Scientist: The target is a DUF1465 family protein from Novosphingobium: MARMVDLNARIIESLYIEGLMLSDEVRAAFDLTPGAANDTRNDGDTARIAFSCEALRTTTRMMHSVAWLINHRAYFRQEISEFQLRRYGRISPSLPDAAPDRLALLPPAVQELIRATERFYARLVRLDAGWRDRAPRTGETSAIQRLRERLVHAVG

The starting minibinder is: MFEKVKPILRKYEPELKELFGDEDDDDIDEFWEIVPKEFEEIEEVFIESSDDDDDDFWKEFKIVFSLVWDITRKFAKLFLEKIKKR

The predicted pose of the binder on its target:
């Protein structure tokens, strides 16, 4: 079985669908009023700050994730070039995760959702780095790596 | 909350529209940072508003969050269209 460029296109489509579904979950989770899903246990200023500010961080994380996927989908559909993708389609590894002390104040279901968005973003960061840097992956067979490199040269 | 967020959104809205202008390609990276900067300012408003009446806080947060969400979806699509022009 040969690894092929179309496998990467299929991976991107699967991730795009997953990213859209995760985005819908984020929107729904933070659109709830505190009395509906979260009686705000709390309440106080600290809980309001945690919920509202982490909603913005999560929204930013999903915006970058979806933008990265949209740009890579366009590349695999031949709507933009590899040069355009390399110049404009990167994803930052330094985007901040949720603040731990704020995260602890949120309802457990919201905490799990935020962690899911962080894992999703980290997965995209790893894919971005590996795909562009061409560093050999630990555990990958040499034959698969060499075939991928020859396909890149043949396409040009 | 919303009255403080509104000027922030209006401040950045023209810059978001410039994504379709005939600007130098190097400027496109600067526009990618616009939304994170805008969100930092909005975060400060949330912190300032956390002392307000609780009912008003959550009602206004819901309105603001819906607008922020719509902006992020629009930005991702417009950014691709800008790349295609390059």

Colleague: All structures and binding outcomes here are computed, not measured.

Scientist: What does D51K+D54W+W58E+L80W do to the binder's affinity?

Colleague: It lowers predicted affinity sharply, leaving no reliable pose. The substitutions remove D54's salt bridge to target R48 and W58's ring against target P34, R48 and F51. They also add bulk beside target I70, so blame is hard to assign.

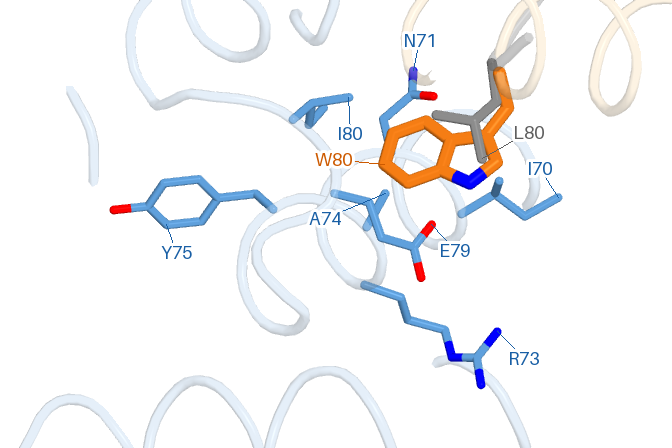
L80W overlaid on the earlier pose near target I70 and A74, with the old side chain gray, the new orange and target residues blue. These views use one predicted model apiece and draw its polar contacts as dashes; the description keeps to bonds found in a majority of the models.

Scientist: Does E43K+K62V+F65S improve binding?

Colleague: No, predicted binding is far worse, with no dependable placement. Reversing E43's charge forfeits its salt bridge to target R102, and serine probably cannot replace F65's cover of target R27, F30 and A55.

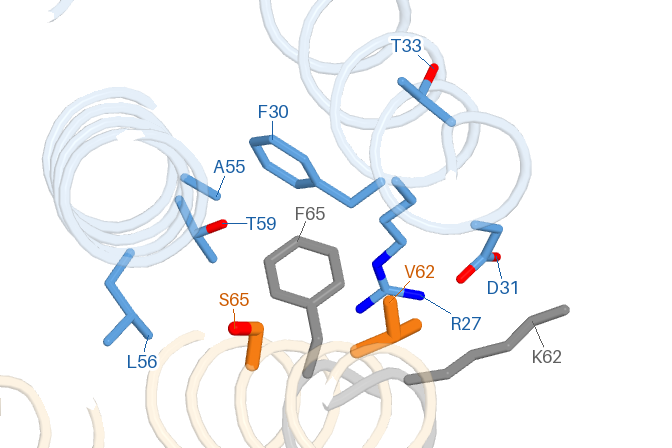
F65S and K62V near target R27, F30, D31 and A55.

Scientist: Determine whether binding rises after F46A+S50W+W69Y.

Colleague: No, it is predicted to fall steeply, and the pose is uncertain. Alanine removes the ring lying against target S52, C53 and L56, while tryptophan may crowd the loop beside target R48 and I49. W69Y's own effect is hidden.

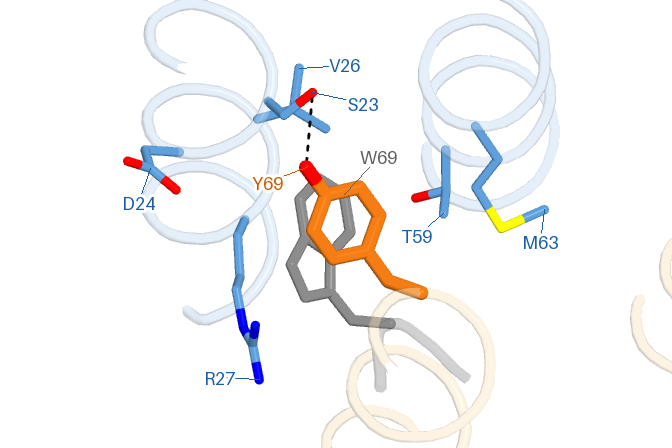
W69Y near target S23, V26, R27 and T59.

Scientist: What does F46M+F65N+F79V+R86N do to affinity?

Colleague: It lowers it in the model. Polar N65 only grazes the surface that phenylalanine covered, V79 no longer reaches target Y88, and M46 loses target C53. Reduced hydrophobic burial is a plausible cause.

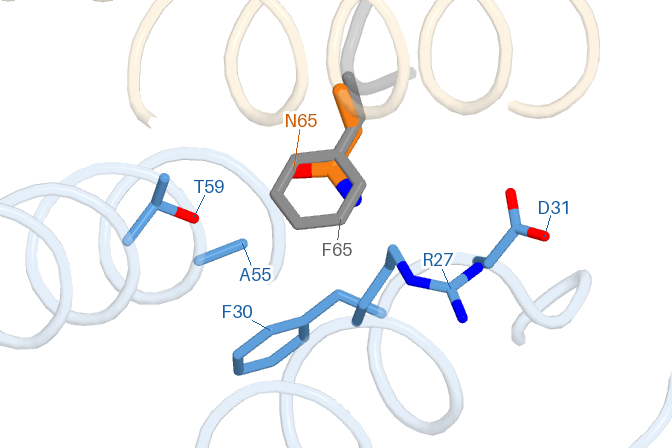
F65N near target R27, F30, D31 and A55.

Scientist: Does I28W+D51I+W69Y+A76L improve binding?

Colleague: Yes, predicted binding improves, making this the incumbent. W28 keeps target Y88, hydrogen-bonds to its backbone and adds target A67. L76 extends to target M63, as does Y69, which also hydrogen-bonds to target S23. I51 contributes little contact. Larger side chains at 28 and 76 may fill spare room, though neither is tested alone.

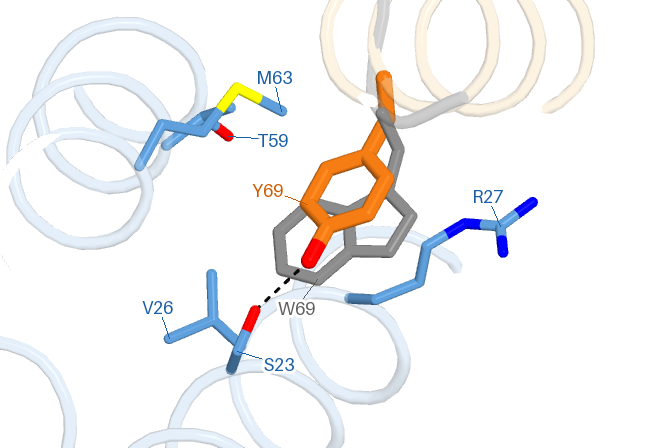
W69Y near target S23, R27, T59 and M63.

Scientist: Determine whether binding rises after P36Y+F39Q+D52K.

Colleague: Yes, it is predicted to rise, and this mutant becomes the incumbent. Proline had no stable contact, whereas Y36 meets target T60, H64 and L95, hydrogen-bonding to H64. Q39 retains target L56 and hydrogen-bonds to T60, while K52's backbone bonds to target R48. This partly polar patch seems to suit side chains that both pack and hydrogen-bond.

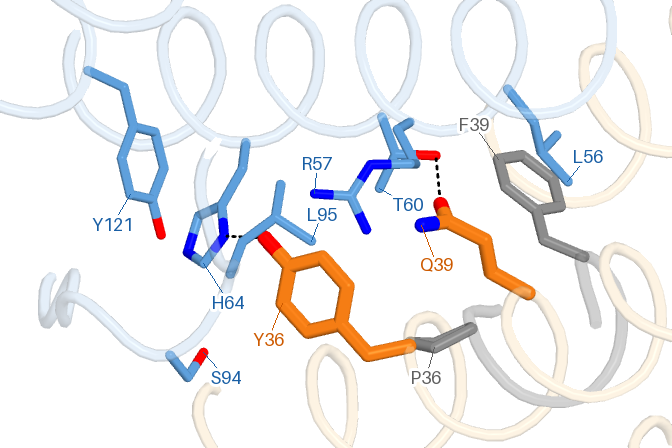
F39Q and P36Y near target L56, T60, H64 and L95.

Scientist: What does I42K+F65Y+L76R do to affinity?

Colleague: Predicted affinity drops drastically, and no trustworthy pose emerges. I42 and L76 rested against target L56 and A67, where burying charges would be costly. F65Y also brings a hydroxyl to a largely nonpolar spot.

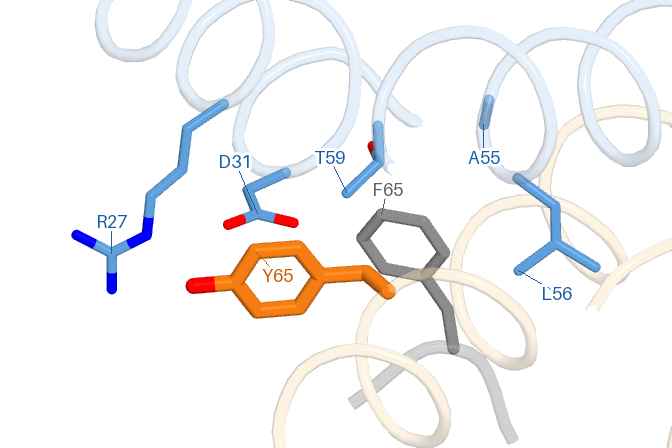
F65Y overlaid on the earlier pose near target A55, L56 and T59.

Scientist: Does W32N+Y36H+F57S+F65L improve binding?

Colleague: No, modelled binding is much worse. N32 hydrogen-bonds to target H64 but gives up tryptophan's packing there and at M63. H36 loses tyrosine's partners, touching target P96 instead, and S57 leaves target R48. L65 keeps phenylalanine's contacts, so the other three look likelier causes.

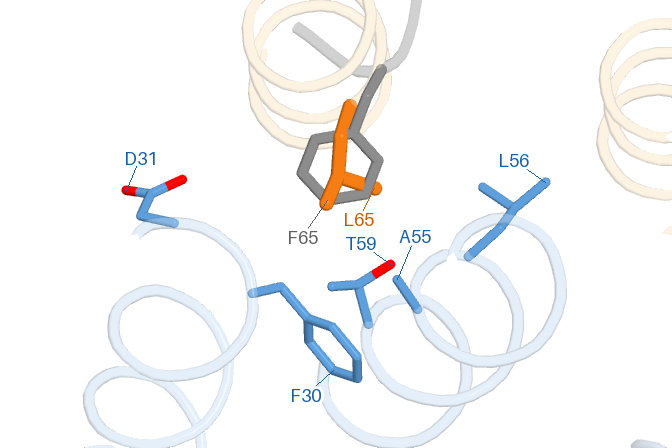
F65L near target A55, L56 and T59.

Scientist: Determine whether binding rises after D54T+W58M+L80M.

Colleague: No, the prediction stays flat, so the incumbent stands. T54 replaces the salt bridge to target R48 with a hydrogen bond and removes a negative charge near target D39, perhaps an even trade. M58 retains only target F51, while M80 adds target A67.

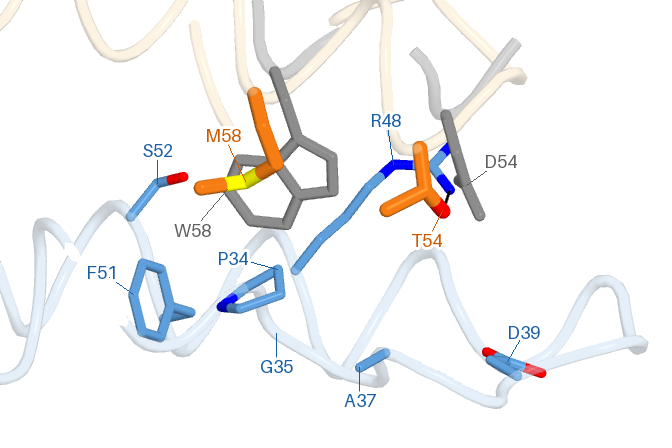
W58M and D54T near target P34, D39, R48 and F51.

Scientist: What does D54T+T72V+R86M do to affinity?

Colleague: Nothing meaningful; predicted affinity holds steady. T54 again hydrogen-bonds to target R48. V72 touches target M63 just as threonine did, suggesting that hydroxyl is dispensable. M86 gains target Y88 without a net benefit.

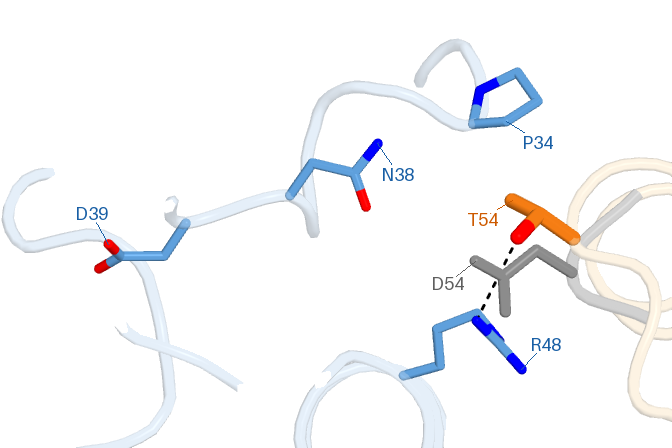
D54T near target D39 and R48.

Scientist: Does F46L+W58D+F61W+I83V improve binding?

Colleague: No, it's roughly neutral in the model. L46 and V83 preserve their contacts. D58 loses target F51 but forms a salt bridge with target R48 and a hydrogen bond to G35's backbone. W61 exchanges target A55 for P34 and L56. These gains may offset the losses, which include two binder loop bonds to R48.

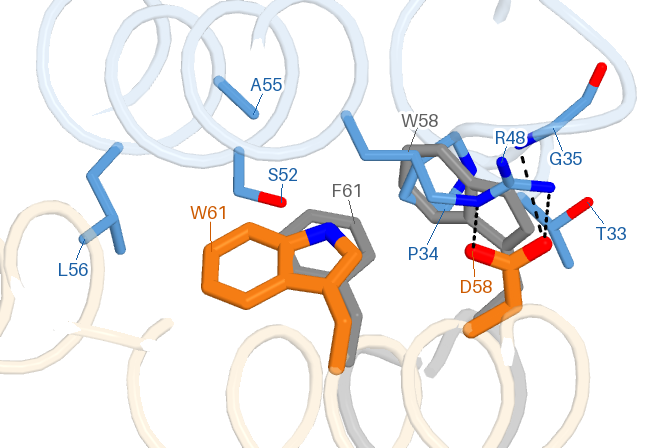
W58D and F61W near target P34, G35, R48 and L56.

Scientist: Determine whether binding rises after D54T+F65L+D70Q.

Colleague: No, predicted binding is about level. L65 keeps only target L56 this time, yet a smaller hydrophobe seems adequate. T54 bonds to target R48 as before, and binder position 70 has no lasting contact either way.

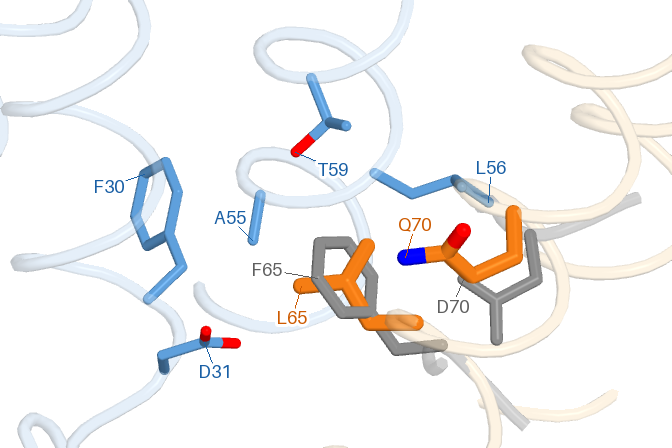
F65L and D70Q, with target A55, L56 and T59.

Scientist: What does Y36W+Q39L+E43I+L76Y do to affinity?

Colleague: It lowers predicted affinity greatly. W36 still bonds to target H64, but L39 cannot bond to target T60, and I43 removes a negative charge beside target R57. Y76 gains hydrogen bonds to target A67 and N71, while binder I42, F46 and I47 each lose a contact. The added bulk may unseat their helix.

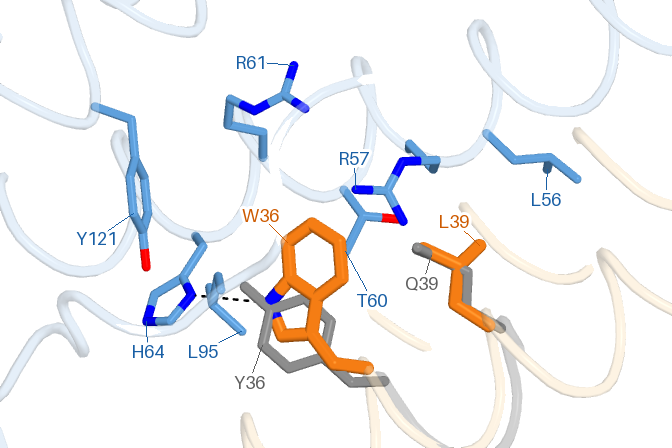
Y36W and Q39L near target R57, T60, H64 and L95.

Scientist: Does D56E+S66E+L80M improve binding?

Colleague: No, the modelled result is essentially unchanged. Binder positions 56 and 66 hold no stable target contact before or after. M80 reaches beyond target I70 to A67 and N71, apparently serving about as well as leucine.

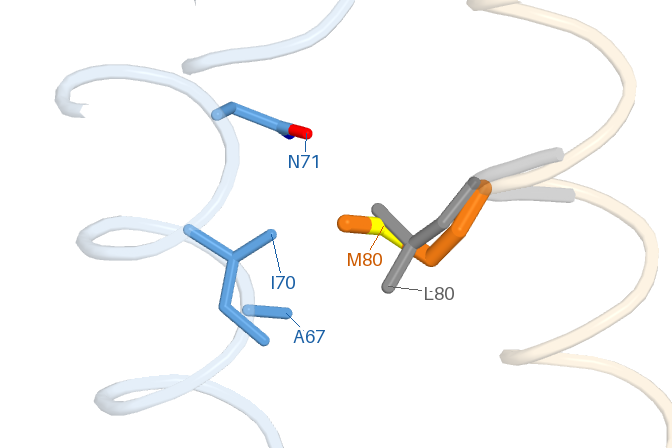
L80M near target A67, I70 and N71.

Scientist: Determine whether binding rises after D24F+D29E+F46T+L80Q.

Colleague: No, it is predicted to fall. E29 preserves the salt bridge to target R90, but F24 loses the backbone bond to target R87. T46 and Q80 only skim the surfaces their predecessors covered, suggesting these positions favor hydrophobes.

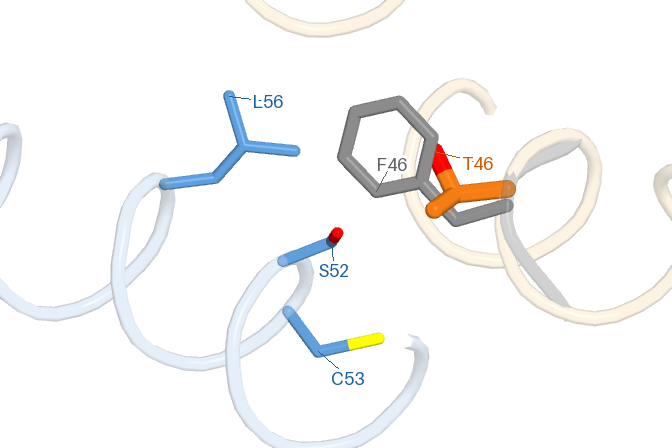
F46T near target S52, C53 and L56.

Scientist: What does D24N+K52R+F57L do to affinity?

Colleague: It lowers computed affinity. N24 loses the bond to target R87. R52 and L57 both disengage from target R48, as do binder I51's backbone bond and D54's salt bridge. That bridge also vanished with F57S, so phenylalanine may help position R48.

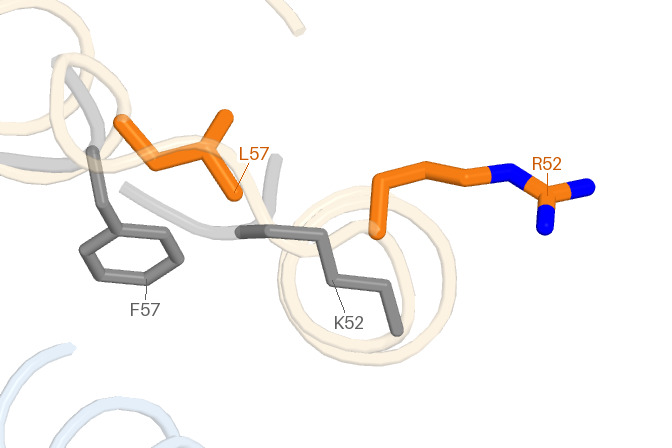
K52R and F57L, with the old binder overlaid on the new pose and no target residue near enough to draw.

Scientist: Does F46Y+D53F+L76I improve binding?

Colleague: No, predicted binding is far worse. Y46 adds target L56, F53 gains target D45, R48 and I49, and I76 keeps target A67. However, binder I51 and K52 lose their backbone bonds to R48, and I47 leaves target I49. Similar losses accompanied a neutral mutant, so contacts don't explain a drop this large.

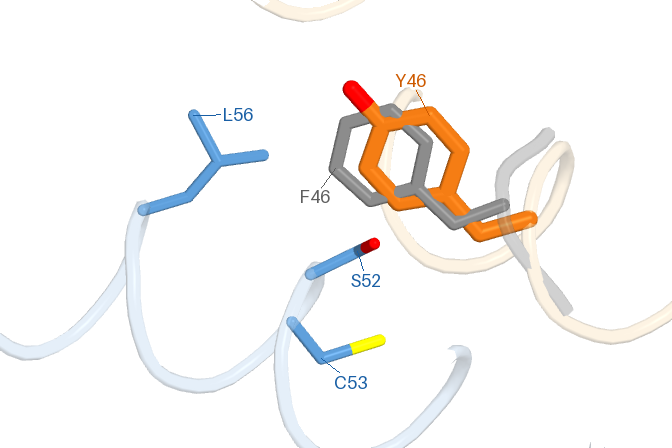
F46Y near target S52, C53 and L56.

Scientist: Which design comes out best overall?

Colleague: The incumbent carrying I28W+P36Y+F39Q+D51I+D52K+W69Y+A76L, with a confidently modelled interface and far better predicted binding than the start: MFEKVKPILRKYEPELKELFGDEDDDDWDEFWEIVYKEQEEIEEVFIESSIKDDDDFWKEFKIVFSLVYDITRKFLKLFLEKIKKR

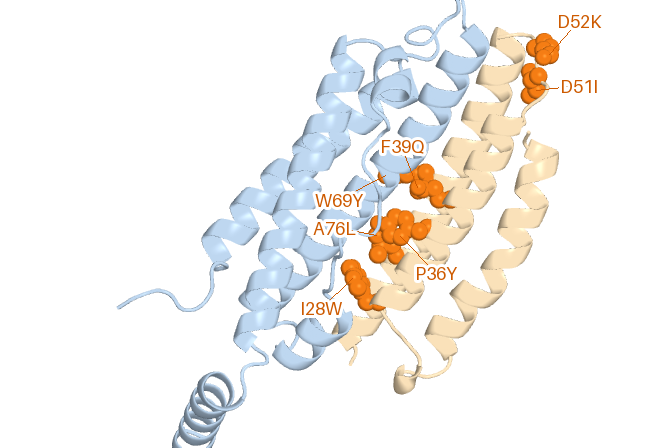
The final complex, target pale blue and binder pale orange, with side chains that differ from the start as orange spheres.

Scientist: What does this target want from a binder?

Colleague: The predictions favor two helices laying hydrophobic side chains along the target's stretch from I49 to I70, with polar contacts alongside. On one helix, that means large aromatics at binder 28, 32 and 36, reaching target Y88, M63 and H64. It also means glutamine at 39 bonding to target T60, and hydrophobes at 42 and 46. On the other, they favor phenylalanine at 57, phenylalanine or leucine at 65, tyrosine at 69, leucine at 76, and leucine or methionine at 80.

Target R48 appears to suit loop backbone bonds and a hydrogen-bonding partner at binder 54, while binder D24 and D29 engage target R87 and R90. Binder 58 accepts methionine or aspartate, and 56, 66 and 70 look permissive.

The predictions argue against charges at binder 42 or 76, small polar residues at 32, 46, 57 or 65, and adding bulk merely to gain contacts. Because every mutant combines substitutions, these preferences remain inferences.